Antibody Fv substitutions against an archaeal lipoate–protein ligase

Target, lipoate–protein ligase (possibly a single domain), whose residues carry no prefix: MKNIKEVNGYSVGEIKASKYLRVVLRKKDDNVIEDIKIIGDFFAFPESAVDSLEDDLKGKTLEEALNIVEGYDVIFTGITKEDLKNAIKQAFKGGKNL

Starting Fv, numbered sequentially along the heavy (H:) and light (L:) chains: VH: EVQLEQSGAELMKPGASVKISCKATGYTFTNRLIEWIKQRPGHSLEWIGEIIVGFGVTYYNEKVKGKVTFTADASSNTAYMQLSSLTSEDSAVYYCARRRMGLNYWGQGTTLTVSS VL: DIELTQSPATLSVTPGDSVSLSCRASQSISNFLHWYQQKSHESPRLLIKYASESASGIPSRFSGSGSGTDFTLSINSVETEDFGVYFCQQALSLPLTFGGGTKLDIK

Modelled complex:
């Protein structure tokens, strides 16, 4: 049975928002997002913005990722950009302990 | 529209292993999260765990202690649950479900019967 | 694990009656509670999400209320098609957990 925080180098950030939010990411060299998924019970406008954001976060450091989220052209319902930034931070720190 | 189609009923002997499939169609890119639920006769619903199809990231209920393994084939959008070392306590209906604003879509269920 | 206690275990009613089903959580789950209906030999069906939001296609006679630890599913004027088992489920944290169910029977 695999521990959910350690499967294939993926790290998970979950935070208590208005709706369910989970960030799952893999780090490269402990510094850079190699791959990321943003999962939850929220809506985004435009609808494609989450897919675009995931793509734009690849190859970024934590600091860069947080800046990208803050400035991204997207409107969320059910979560906020601050919620998302906190979930990314949590996922990034979890990987350091692996 | 999301649909979840599960593999058919299984009749197994104790000690064997079985693999149950769940094929998702209409699944959105961001909603490849598949939940697995067990329901024994006379018992409530029990969450077994979940998998993110495509990433292969799994979460297991601690109560399933090495009983269950999740896998997936992203190209066919199909998730799998393998149950090992079967006992009569594994006899149940097993569901897969999509998690989005609750478990909003459920497979039809796969009945597993384990008898000597 | 967050435990959910449903009461009563069985509720016998006549069609046309209005009923309330209780779900109590062992710790606060905010509004991260969902309700499901399961009829004999069927998969569960989502009724109410996030304590009070109706799922798609659910008749208006179903409503949910509550927050924190105490939650209620209300059925206004029960119809014969409503008989079955009702489950609550918390979605705040893993493992996801379900209540023991309330069976709604014809009197």
């Amino acid at each position: 049975m695999k521990n959910i925080k350690e499967v294939n180098g993926y790290s998970v950030g979950e935070i208590k928002a208005s709706k369910y939010l989970r960030v799952v990411l893999r780090k490269k060299d402990d510094n850079v997002i190699e791959d990321i998924k943003i999962i939850g019970d929220f809506f985004a406008f435009p609808e494609s913005a989450v897919d675009s954001l995931e793509d734009d976060l690849k190859g970024k450091t934590l600091e860069e990722a947080l800046n990208i989220v803050e400035g991204y052209d997207v409107i969320f319902t059910g979560i906020t950009k601050e919620d998302l930034k906190n979930a990314i931070k949590q996922a990034f720190k979890g990987g350091k302990n692996l | 529209e999301v649909q979840l189609e599960q593999s058919g009923a299984e009749l197994m002997k104790p000690g064997a292993s079985v693999k149950i499939s769940c094929k998702a169609t209409g699944y959105t890119f961001t909603n490849r999260l598949i939940e697995w639920i067990k329901q024994r006769p006379g018992h409530s619903l029990e969450w077994i765990g979940e998998i993110i199809v495509g990433f292969g990231v799994t979460y297991y209920n601690e109560k399933v202690k090495g009983k269950v393994t999740f896998t997936a084939d992203a190209s066919s959008n199909t998730a799998y649950m393998q149950l090992s070392s079967l006992t009569s306590e594994d006899s149940a209906v097993y569901y897969c479900a999509r998690r989005r604003m609750g478990l909003n879509y459920w497979g039809q269920g796969t009945t597993l019967t384990v008898s000597s | 694990d967050i435990e959910l206690t449903q009461s009563p275990a069985t509720l016998s009613v006549t069609p046309g009656d209005s009923v309330s089903l209780s779900c109590r959580a062992s710790q606060s789950i905010s509004n991260f509670l969902h309700w499901y209906q399961q009829k004999s030999h069927e998969s569960p069906r989502l009724l109410i999400k996030y304590a009070s939001e109706s799922a798609s296609g659910i008749p208006s006679r179903f409503s949910g209320s509550g927050s924190g630890t105490d939650f209620t599913l209300s059925i206004n004027s029960v119809e014969t098609e409503d008989f079955g088992v009702y489950f609550c489920q918390q979605a705040l944290s893993l493992p996801l957990t379900f209540g023991g169910g309330t069976k709604l029977d014809i009197k």

All structures and binding outcomes here are computed predictions, not measurements.

Candidate 1. H:p.Arg99Gly is far inferior by the score to the starting design, the first incumbent. In CDR-H3, H:Arg99 packs against the target's Tyr20, though it lies near the like-charged Arg22. Glycine removes that charge, but also the whole side chain, and no reliable binding mode emerges. Lost bulk or a looser loop may outweigh any electrostatic relief.

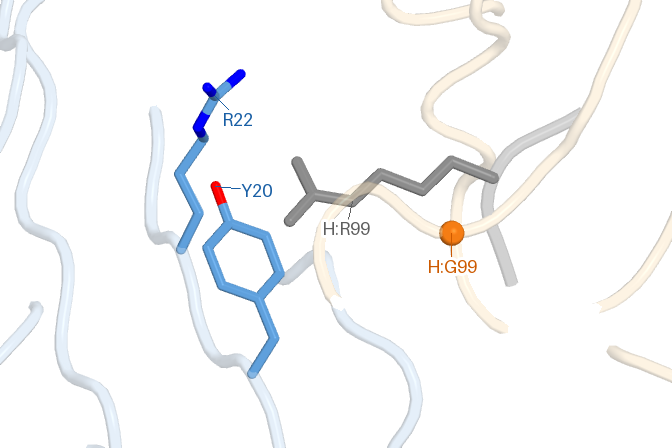
H:p.Arg99Gly beside Tyr20 and Arg22, with the old side chain in gray, the new residue in orange and the target in blue. Only one of the repeated predictions is pictured each time, with dashes for its possible hydrogen bonds; a bond that most other predictions lack is treated as absent in the text.

Candidate 2. H:p.Met101Phe/L:p.Tyr50Gln scores far below the incumbent and cannot be placed with confidence. Both original residues pack on Lys19 and Asp41. H:Met101 also hydrogen-bonds to Asp41 through its backbone, while L:Tyr50, in CDR-L2, bonds to Asp41 and the Tyr20 backbone. Either a stiff ring replacing methionine or the loss of the tyrosine could upset this shared site.

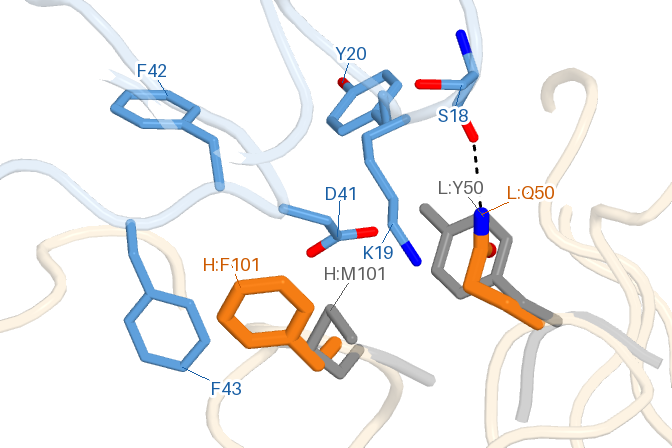
H:p.Met101Phe/L:p.Tyr50Gln with target Lys19, Tyr20 and Asp41.

Candidate 3. H:p.Val57Leu/L:p.Tyr50Lys is also inferior by a wide margin, with no dependable pose. H:Val57, in CDR-H2, rests on the strand residues Tyr10 and Val24, where leucine might be too long. Lysine could in principle pair with Asp41, but it gives up the tyrosine ring and brings positive charge toward Lys19. The two effects cannot be separated.

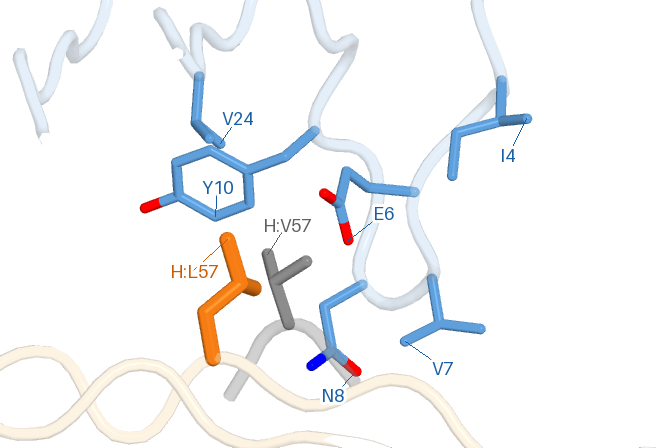
H:p.Val57Leu near target Val7, Tyr10 and Val24.

Candidate 4. With H:p.Phe29His/H:p.Leu33Arg, the score is far inferior and the complex is left uncertain. Both sites are in CDR-H1. H:Phe29 has no stable target contact, but phenylalanine here commonly supports the loop from within. H:Leu33 only grazes Tyr20, Arg22 and Ile39, so arginine would put a charge between hydrophobic side chains and another arginine. Either change could be responsible.

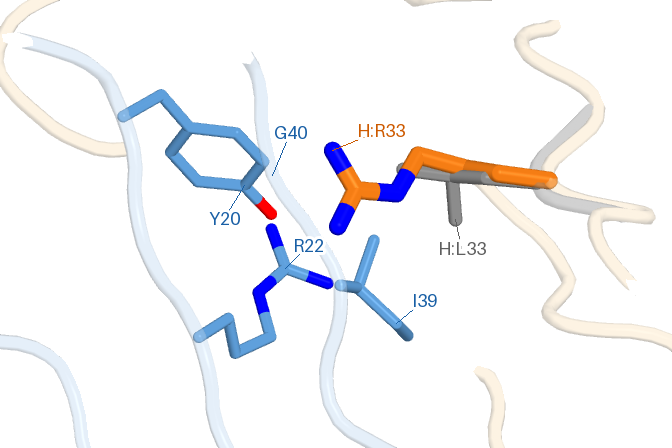
H:p.Leu33Arg laid onto the incumbent's pose, near Tyr20, Arg22 and Ile39.

Candidate 5. H:p.Tyr59Pro/L:p.Tyr50Arg falls far short of the incumbent by the score, again without a trustworthy pose. Proline removes the CDR-H2 ring that lies on Val12 and Arg22, and may distort the backbone. Arginine replaces the tyrosine bridging Lys19, Tyr20 and Asp41. The recurring losses without L:Tyr50 suggest that it matters, although each involves a second substitution.

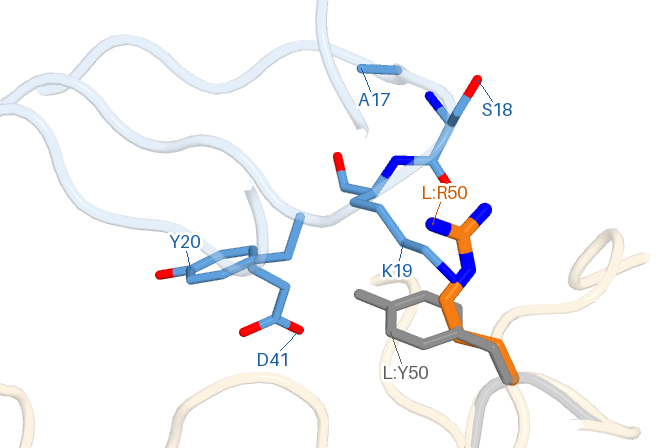
L:p.Tyr50Arg superposed on the incumbent's pose, with Lys19, Tyr20 and Asp41.

Candidate 6. H:p.Phe55Ile/H:p.Tyr59Trp is superior by the score and becomes the incumbent. H:Phe55 spreads over Tyr10, Val24, Asp35, Ile36 and Lys37, whereas isoleucine keeps only Tyr10 and Lys37. Tryptophan retains the contact with Arg22 and trades Val12 for Ile4 and Val24. Its broader ring may cover this largely nonpolar surface better, but the gain belongs to the pair.

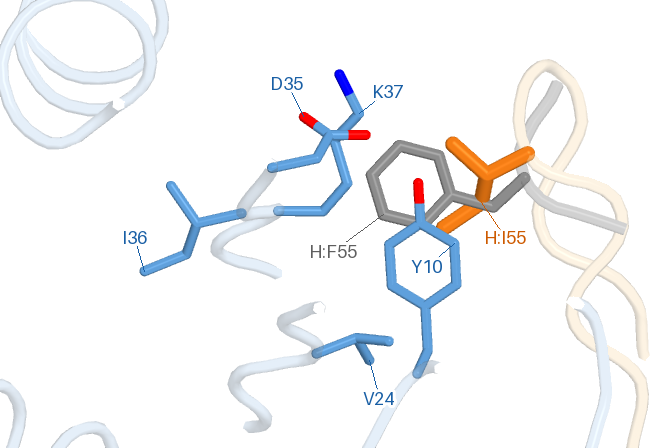
H:p.Phe55Ile among target Tyr10, Val24, Asp35, Ile36 and Lys37.

Candidate 7. L:p.Phe32Val/L:p.Leu94Val proves far inferior to the new incumbent. In CDR-L1, L:Phe32 packs on Lys19 and Tyr20, and in CDR-L3, L:Leu94 reaches Met1. Neither valine holds a lasting contact, and H:Trp59 loses Val24. The shorter side chains probably leave gaps along the light-chain side of the interface.

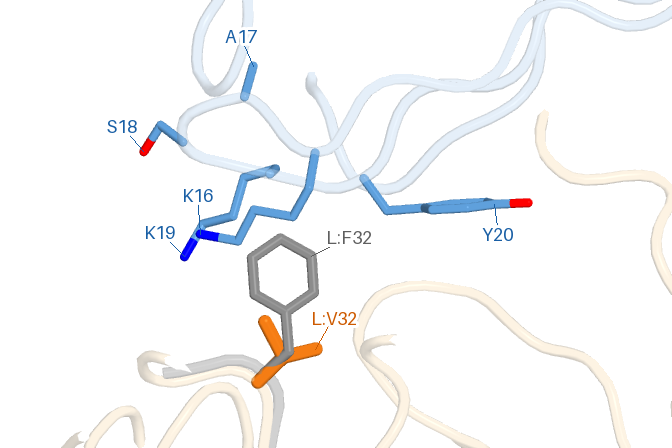
L:p.Phe32Val facing the target stretch from Lys16 to Tyr20.

Candidate 8. H:p.Arg100Leu scores level with the incumbent, which stays. The CDR-H3 arginine hydrogen-bonds to the Phe42 backbone, while leucine merely brushes Gly40 and Asp41. That bond appears dispensable, perhaps because it competes with water.

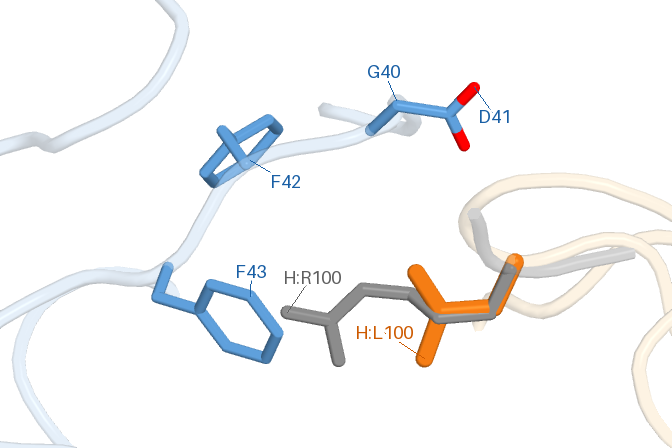
H:p.Arg100Leu next to target Gly40, Asp41 and Phe42.

Candidate 9. By the score, H:p.Ile55Pro/L:p.Pro95Thr is inferior. Proline packs on Tyr10 and Lys37 just as isoleucine does, neither residue at L:95 steadily meets the target, and H:Arg100 gains packing on Asp41. These contacts do not explain the decline. Adding a proline to one loop and removing one from another may disturb their shapes.

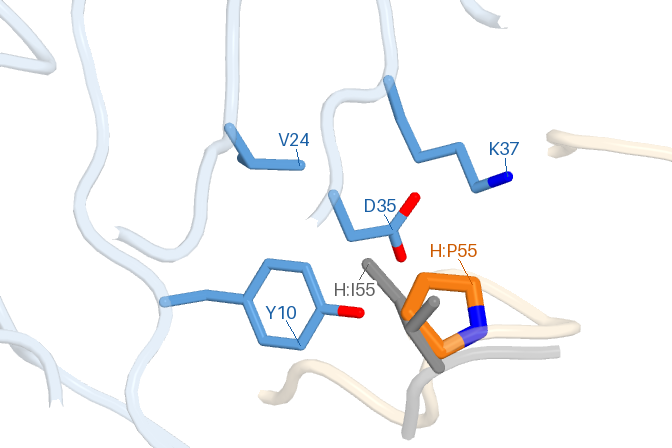
H:p.Ile55Pro with target Tyr10 and Lys37.

Candidate 10. H:p.Gly56Pro/L:p.Leu94Val likewise scores as inferior to the incumbent. H:Gly56 only skims Val7 and Asn8, whereas proline packs on Tyr10 and makes a backbone hydrogen bond to Asn8. Meanwhile L:94 exchanges Met1 for a faint touch on Arg22, and H:Trp59 again loses Val24. Those losses, or strain from forcing proline into a glycine position, may outweigh the new contacts.

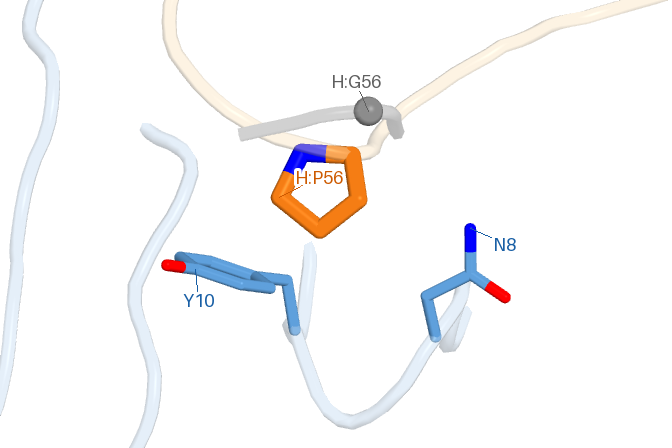
H:p.Gly56Pro beside target Asn8 and Tyr10.

Candidate 11. H:p.Met101Arg leaves the score essentially unchanged and is not kept. Arginine preserves the backbone bond and packing with Asp41, adds hydrogen bonds to the Asp41 and Phe42 backbones, and packs on Phe43 in place of Lys19. H:Trp59 also picks up Val12. The position accepts another long, flexible side chain, though the cost of shedding water may cancel the extra bonds.

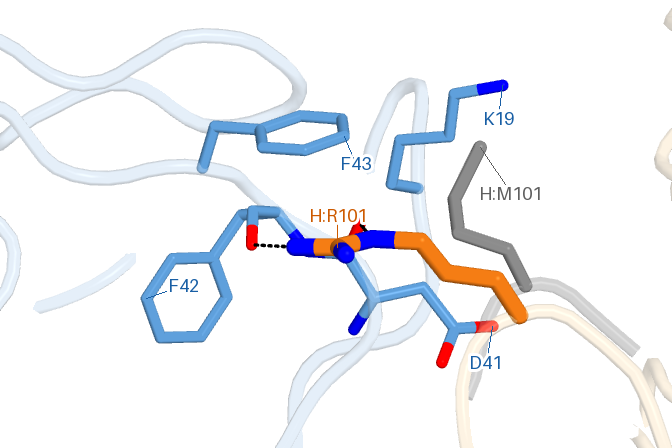
H:p.Met101Arg with target Lys19, Asp41, Phe42 and Phe43.

Candidate 12. L:p.Phe32Gln is inferior by the score. Glutamine finds a hydrogen bond to the Ser18 backbone but gives up the packing on Lys19 and Tyr20, while H:Trp59 gains Val12. As a lone substitution, it suggests that a ring against this loop is worth more than a polar contact, consistent with candidate 7.

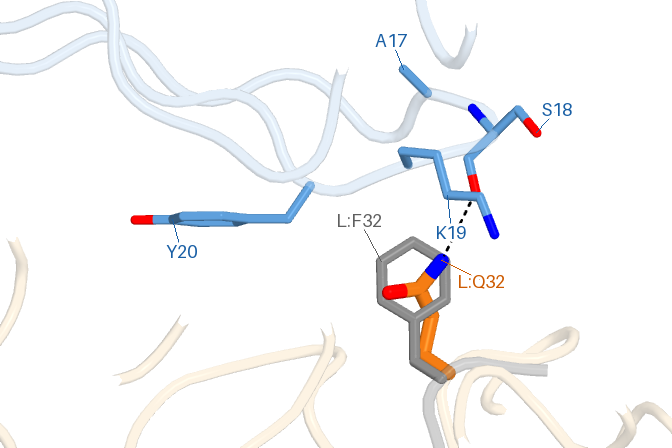
L:p.Phe32Gln near target Ser18, Lys19 and Tyr20.

Candidate 13. L:p.Ser30Ala/L:p.Leu94Asn is about equal to the incumbent and does not replace it. L:30 has no stable contact in either form. Asparagine at L:94 leaves Met1 and just reaches Arg22, and H:Trp59 loses Val24. Since these losses seem tolerable here, the declines in candidates 7 and 10 more likely stem from their other substitutions, though valine at L:94 is never tested alone.

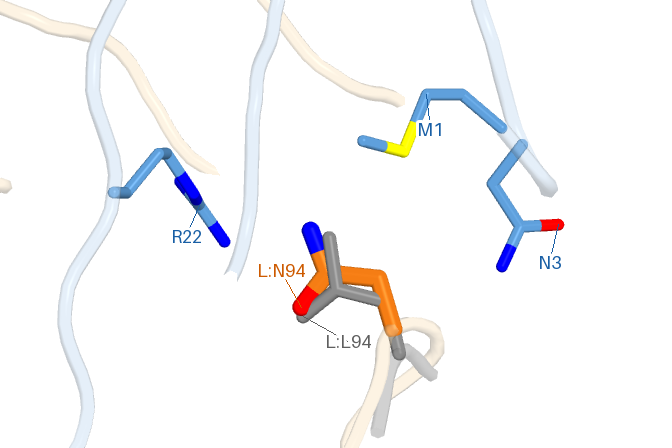
L:p.Leu94Asn with target Met1, Asn3 and Arg22.

Candidate 14. L:p.Leu92Phe earns a superior score and takes over as incumbent. Leucine at this CDR-L3 position already packs on Lys16. Phenylalanine keeps that packing and adds a hydrogen bond from its backbone to the same lysine, while H:Trp59 gains Val12. A flat ring suits lysine's aliphatic stem and may seat the loop better for the bond.

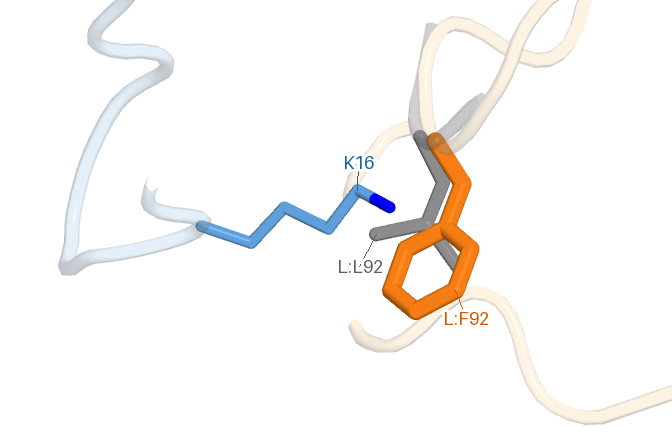
L:p.Leu92Phe against target Lys16.

Candidate 15. H:p.Arg32Asn/H:p.Leu33Phe is superior to that incumbent by the score, and both substitutions are kept. H:Leu33 by now packs on Ile39, and phenylalanine extends the contact to Arg22. Neither residue at H:32 steadily touches the target. H:Trp59 shifts from Ile4 to Leu98, and H:Arg99 loses its packing on Tyr20. The larger ring plausibly helps, but so might removing a positive charge near a basic surface.

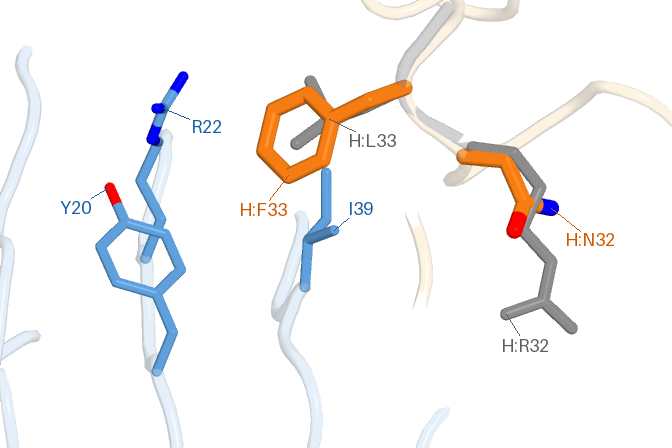
H:p.Arg32Asn/H:p.Leu33Phe with target Tyr20, Arg22 and Ile39.

Candidate 15 is the best design overall, far superior to the start by the score and with a confidently predicted interface. It carries H:p.Arg32Asn/H:p.Leu33Phe/H:p.Phe55Ile/H:p.Tyr59Trp/L:p.Leu92Phe.

Final sequence: VH: EVQLEQSGAELMKPGASVKISCKATGYTFTNNFIEWIKQRPGHSLEWIGEIIVGIGVTWYNEKVKGKVTFTADASSNTAYMQLSSLTSEDSAVYYCARRRMGLNYWGQGTTLTVSS VL: DIELTQSPATLSVTPGDSVSLSCRASQSISNFLHWYQQKSHESPRLLIKYASESASGIPSRFSGSGSGTDFTLSINSVETEDFGVYFCQQAFSLPLTFGGGTKLDIK

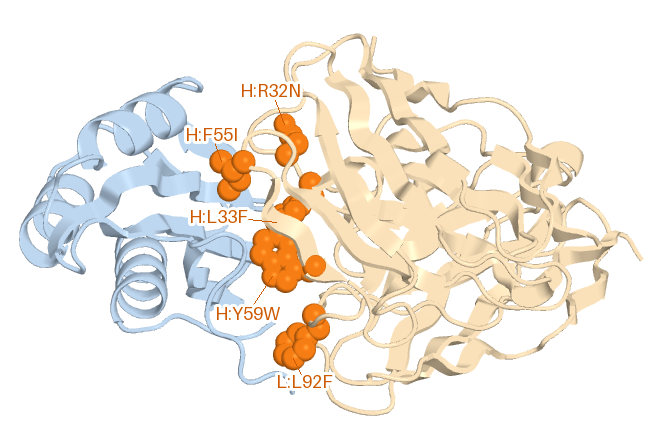
The final complex, with the target in pale blue, the binder in pale orange and side chains that differ from the start as orange spheres.

On this target, the predictions favor aromatic side chains against the exposed basic residues. L:Phe92 and L:Phe32 cover the stretch from Lys16 to Tyr20, where L:Tyr50 also links Lys19 and Tyr20 to Asp41. H:Phe33 and H:Trp59 both pack on Arg22, reaching Ile39 and Val12 respectively. Aliphatic H:Ile52, H:Ile55 and H:Val57 cover Ile39, Lys37, Tyr10 and Val7. Acidic H:Glu50 and L:Glu53 form salt bridges with Arg22 and Lys19, although neither is varied. H:101 holds Asp41 through its backbone and accepts methionine or arginine, while H:100 and L:94 show some latitude.

The predictions disfavor glycine at H:99 and a small or polar replacement for L:Phe32. Less certainly, because these changes come in pairs, they disfavor replacing L:Tyr50, placing arginine at H:33, introducing proline into CDR-H2 and removing L:Pro95. Added hydrogen bonds do not reliably improve predicted binding, and the favored designs keep the aromatic packing on Lys19 and Tyr20 intact.